# Side-chain replacements in a minibinder against a bacterial PaaI family thioesterase

Target thioesterase: MSSQELPAGAEALAPHQRDFLADILASEFYRWCGVEVLEIGGEESRLRFRPRSEMLAPWGTLNGSLLNALLELPSFLALLPKLEAEEGAVTNDIFIQQLRAVPGDAEVTLRGRLLRRSRSMAWTEAEARVEDRLCATARITKSVVPTPR

Starting binder: DDDDSITEVTVRVDDEDDEDGSFVEVTAWRIRRGNRYFMTVHVRSFGMPDGVVIFAIIIASLLVENN

All structures and binding outcomes here are computed, not measured.

## E65→L

Against the target, the E65→L mutant is predicted to perform better than the starting binder. In the binder's helix, glutamate 65 has no stable target contact, whereas leucine rests against target G64. This nonpolar contact may help, although binder S45 loses its hydrogen bond to the target T91 backbone and binder I54 leaves target Y30. The mutant becomes the template, the design on which further replacements are made.

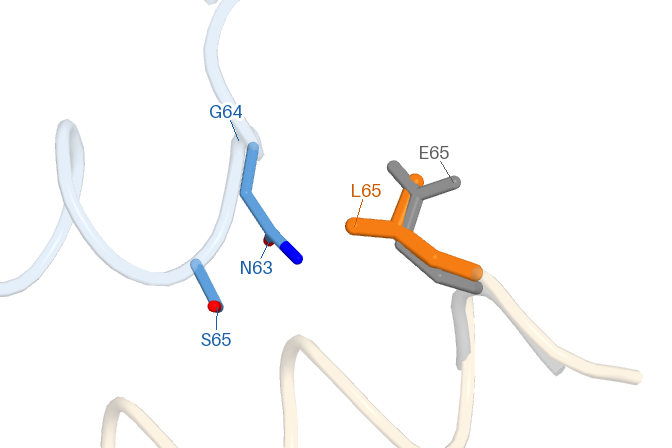
E65→L near target N63, G64 and S65, with the old side chain gray, the new one orange and target residues blue. Here and below, any dashes link polar atoms that lie close in one sampled model; the text goes by what most predictions agree on, which may be fewer bonds.

## V43→F/D50→S/I58→F

V43→F/D50→S/I58→F gives a far worse predicted binder, with no reliable docked structure. In the template, strand residue V43 pairs backbones with target I94 and packs against it. In the helix, D50 forms a salt bridge with target K142, and I58 touches target F29 and A69. Crowding and a lost charge pair are both plausible causes.

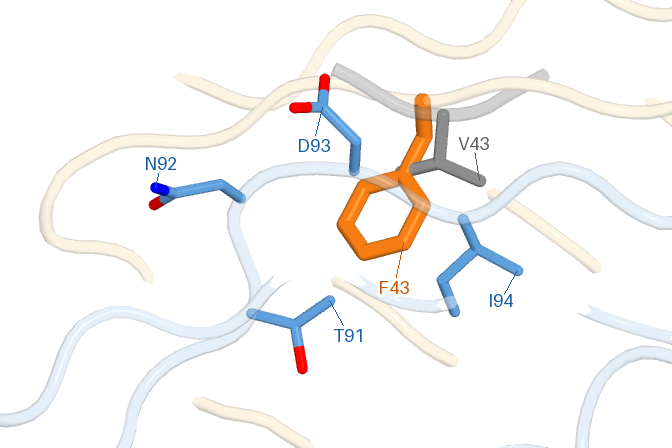
V43→F beside target T91, N92, D93 and I94.

## F38→Y/D50→Y/L62→Y

Under F38→Y/D50→Y/L62→Y, predicted binding is worse. Binder Y38 keeps the contact with target L99, but Y62 only grazes target S65, where leucine packed. Y50 trades the salt bridge for packing against target Y30 and E72 and a hydrogen bond to Y30. Binder Y37 also gains a hydrogen bond to target Q98, and binder I54 regains target Y30, but these additions apparently fail to cover the losses.

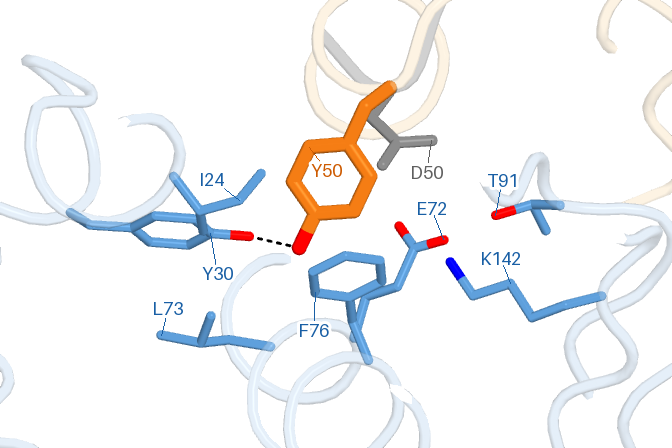
D50→Y among target Y30, E72, F76, T91 and K142.

## T40→E/I54→V/I58→F

The T40→E/I54→V/I58→F mutant shows improved predicted binding. On the binder strand, E40 keeps threonine's contact with target F95 and reaches target Q97, adding packing and a hydrogen bond. In the helix, V54 touches target A69 as well as F29, while F58 leaves F29 to lie across target S65, L66 and A69. Binder S45 recovers its bond to target T91.

The smaller valine and larger ring may complement each other, but no single replacement can be credited. All three enter the template.

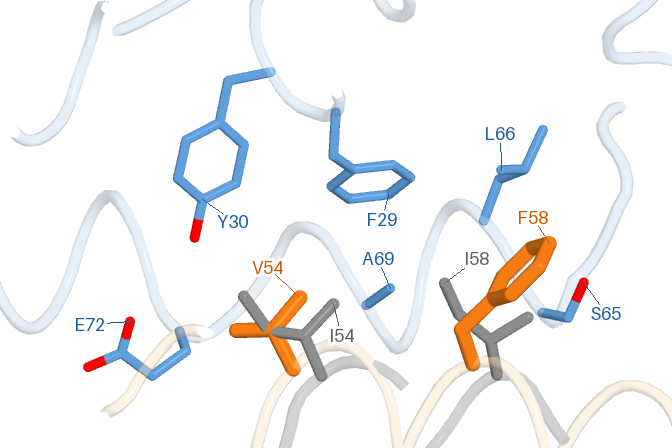
I54→V/I58→F against target F29, S65, L66 and A69.

## I59→L

Against the target, the I59→L mutant is predicted to perform about as well as the template. Neither side chain at this binder helix position makes a lasting target contact, so exchanging similar hydrophobic residues probably matters little. The template keeps I59.

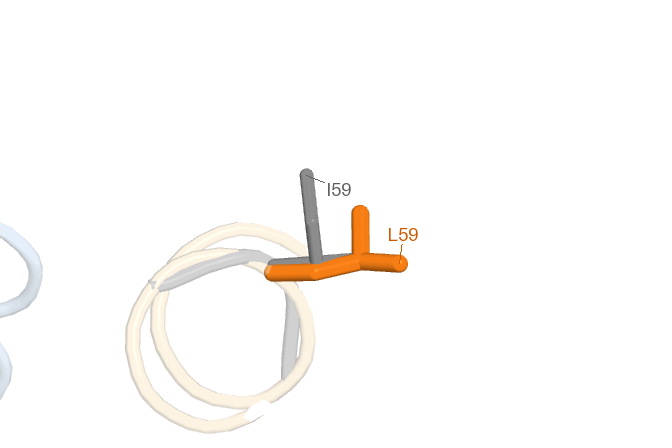
I59→L, with no target residue close enough to be drawn.

## D50→S

D50→S yields a far worse predicted binder. The binder's aspartate pairs with target K142 and hydrogen bonds to both the side chain and backbone of target T91. Serine, short and neutral, merely brushes target E72. Removing a negative charge near E72 should ease repulsion, so the lost bonds appear to be worth much more.

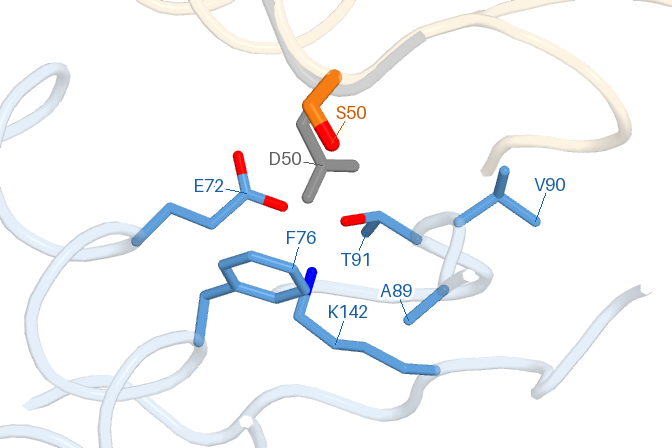
D50→S near target E72, T91 and K142.

## S45→R

Under S45→R, predicted binding is much worse, and the complex cannot be modelled reliably. Binder S45 hydrogen bonds to the target T91 backbone and pairs backbones with target N92. Arginine probably cannot fit where the two strands approach so closely.

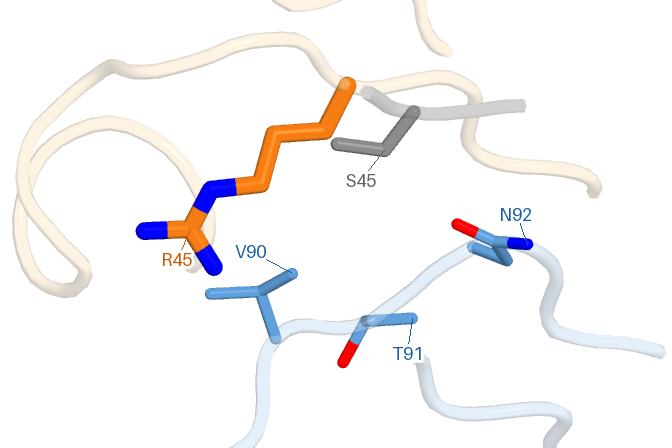
S45→R beside target V90, T91 and N92.

## F38→M

The F38→M mutant shows sharply reduced predicted binding. Phenylalanine on the binder strand packs against target L99, while methionine only skims target Q98 and L99. Both are hydrophobic, which suggests that the broad, rigid ring is what matters.

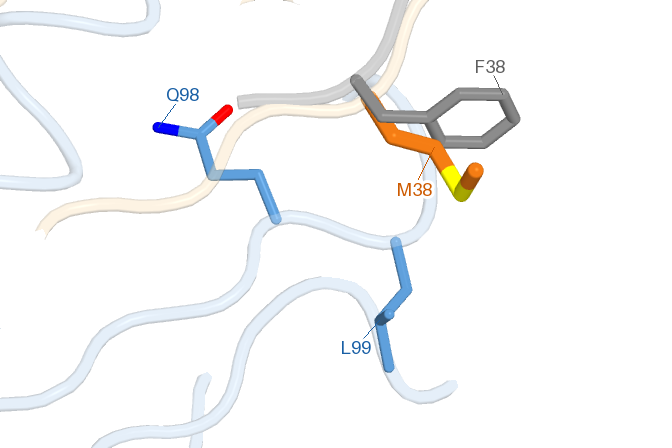
F38→M beside target Q98 and L99.

## M39→I/E40→L/V41→A

Against the target, the M39→I/E40→L/V41→A mutant is predicted to perform far worse than the template, with no dependable placement. Binder M39 and V41 pair backbones with target Q98 and I96 and pack against them, and M39 also touches target G64. Leucine cannot make E40's side-chain hydrogen bond to target Q97, and alanine offers less packing surface than valine. Backbone pairing presumably needs suitable side chains to support it.

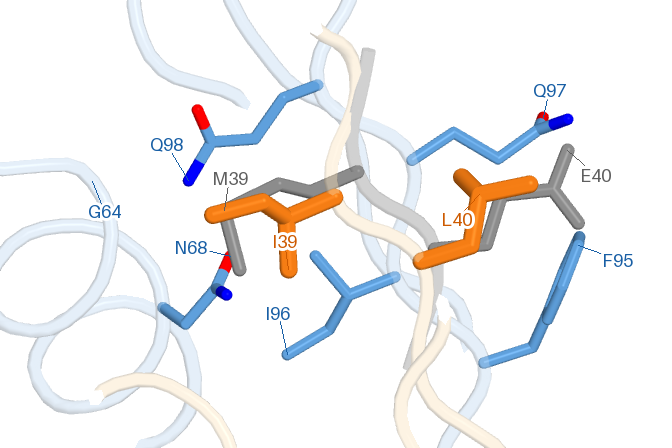
M39→I/E40→L laid onto the template's pose, near target G64, F95, Q97 and Q98.

## R44→A/D50→N/L62→I

R44→A/D50→N/L62→I makes a far worse predicted binder, whose position on the target is uncertain. In the template, R44 scarcely meets target N92, and L62 packs against target S65. Asparagine at binder position 50 keeps aspartate's size but lacks the charge to pair with target K142. That loss is a likely contributor, though it is not isolated here.

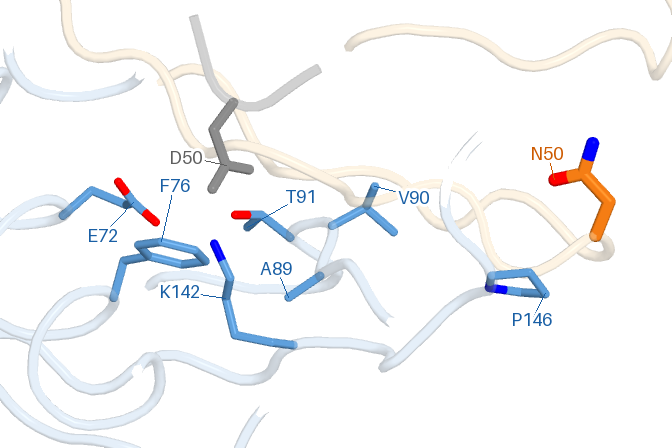
D50→N laid onto the template's pose, near target E72, T91 and K142.

## F38→Y

Under F38→Y, predicted binding is essentially unaffected. The binder's tyrosine packs against target L99 as phenylalanine does, supporting a preference for an aromatic ring. It also suggests that the earlier triple tyrosine mutant suffered at positions 50 or 62, although its template differed. F38 stays.

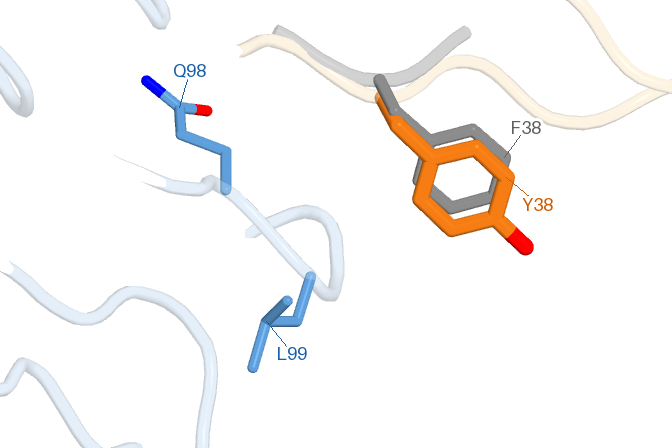
F38→Y beside target Q98 and L99.

## V43→I/V54→Q/F58→G

The V43→I/V54→Q/F58→G mutant shows greatly reduced predicted binding and no trustworthy pose. Isoleucine adds bulk beside target I94, and glutamine brings a polar group to the nonpolar target F29 and A69. Glycine removes the ring covering target S65, L66 and A69 and may destabilize the binder helix. Their separate effects are unknown.

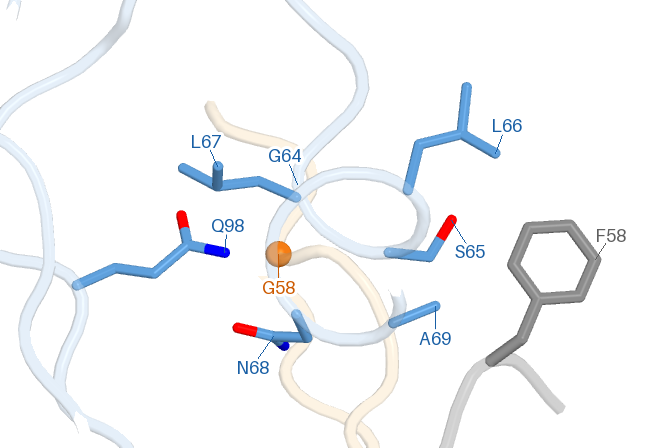
F58→G laid onto the template's pose, near target S65, L66 and A69.

## D50→A

Against the target, the D50→A mutant is predicted to perform far worse than the template. The binder's alanine holds no stable target contact, forfeiting the bonds to target T91 and K142. As with serine, relief from repulsion by target E72 does not seem to compensate.

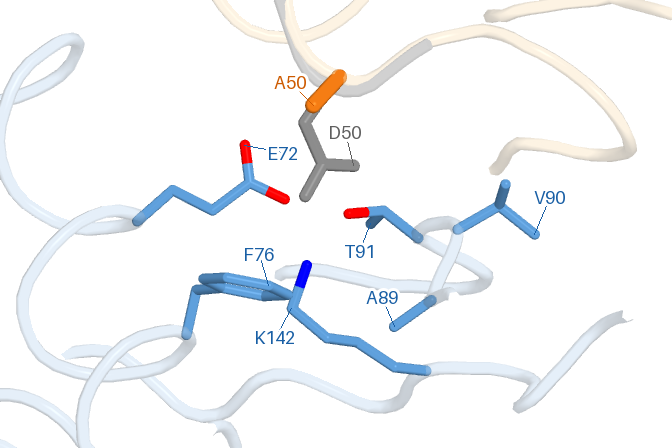
D50→A near target E72, T91 and K142.

## F38→I/M39→E/L65→E

F38→I/M39→E/L65→E produces a far worse predicted binder. Binder I38 loses target L99 and hardly reaches target Q98. Binder E39 keeps its pairing and packing with Q98 but exchanges target G64 for a hydrogen bond to target N68. Binder E65 packs against target G64 and S65, which the template's leucine only grazes, and bonds to the S65 backbone. The missing ring and the cost of stripping water from two carboxylates may outweigh these new bonds.

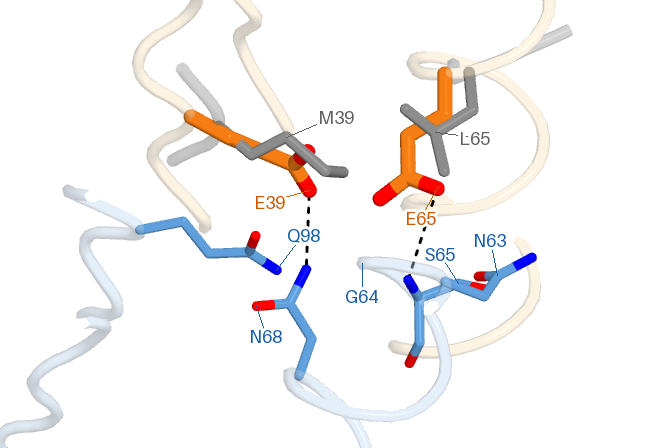
M39→E/L65→E near target G64, S65, N68 and Q98.

## V54→K

Under V54→K, predicted binding is much worse. The binder's lysine still touches target F29 but loses target A69. Binder F58 also leaves A69, and binder S45 loses its bond to the target T91 backbone. A long, charged side chain on this nonpolar patch appears to disturb the wider interface.

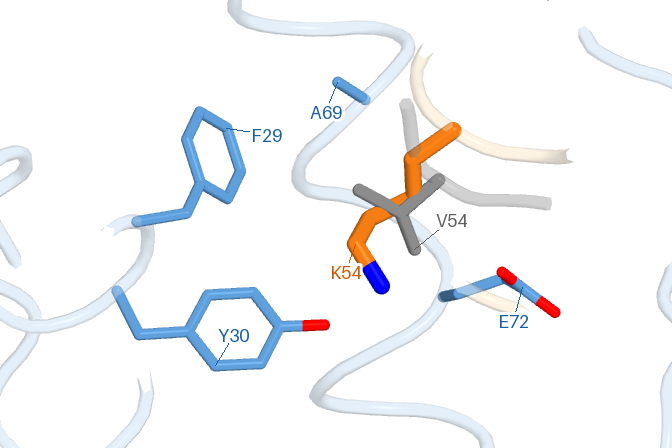
V54→K among target F29, Y30, A69 and E72.

## H42→N/F58→R/L65→I

The H42→N/F58→R/L65→I mutant shows strongly reduced predicted binding, with no reliable docked structure. Binder H42 and L65 contact the target only lightly, whereas F58 covers target S65, L66 and A69. Placing a charged arginine on that largely nonpolar surface is the likeliest cause, though the other replacements may contribute.

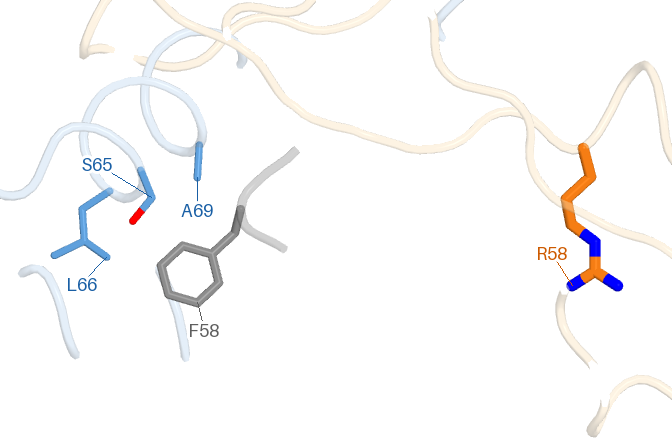
F58→R laid onto the template's pose, near target S65, L66 and A69.

## What the target wants from a binder

The best design carries T40→E/I54→V/I58→F/E65→L. It is predicted to bind far better than the starting binder, with a confidently modelled interface.

Final binder: DDDDSITEVTVRVDDEDDEDGSFVEVTAWRIRRGNRYFMEVHVRSFGMPDGVVVFAIFIASLLVLNN

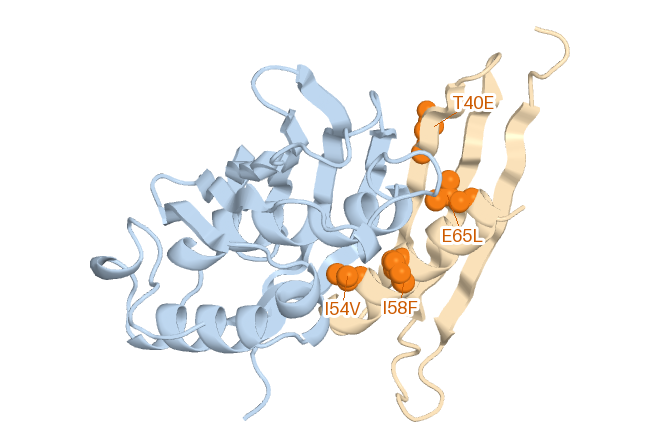
The final complex, with the target pale blue, the binder pale orange and the replaced side chains as orange spheres.

The predictions favor a binder strand that pairs through M39, V41, V43 and S45 with target Q98, I96, I94 and N92. Along it, they favor an aromatic ring at 38 against target L99 and a small polar residue at 45. The best design also has hydrophobic side chains at 39, 41 and 43, and E40 bonded to target Q97.

In the binder helix, the predictions favor aspartate at 50 to engage target T91 and K142, despite nearby E72. Compact, nonpolar V54 and aromatic F58 together cover target F29, S65, L66 and A69. Binder V53, I57, S61 and L62 extend the contact over target T91, N68 and S65, and leucine is preferred to glutamate at binder position 65.

The models argue against removing the charge at 50, losing the ring at 38, putting a bulky residue at 45 or placing a charge at 54, and probably at 58. Extra hydrogen bonds do not appear to make up for such losses.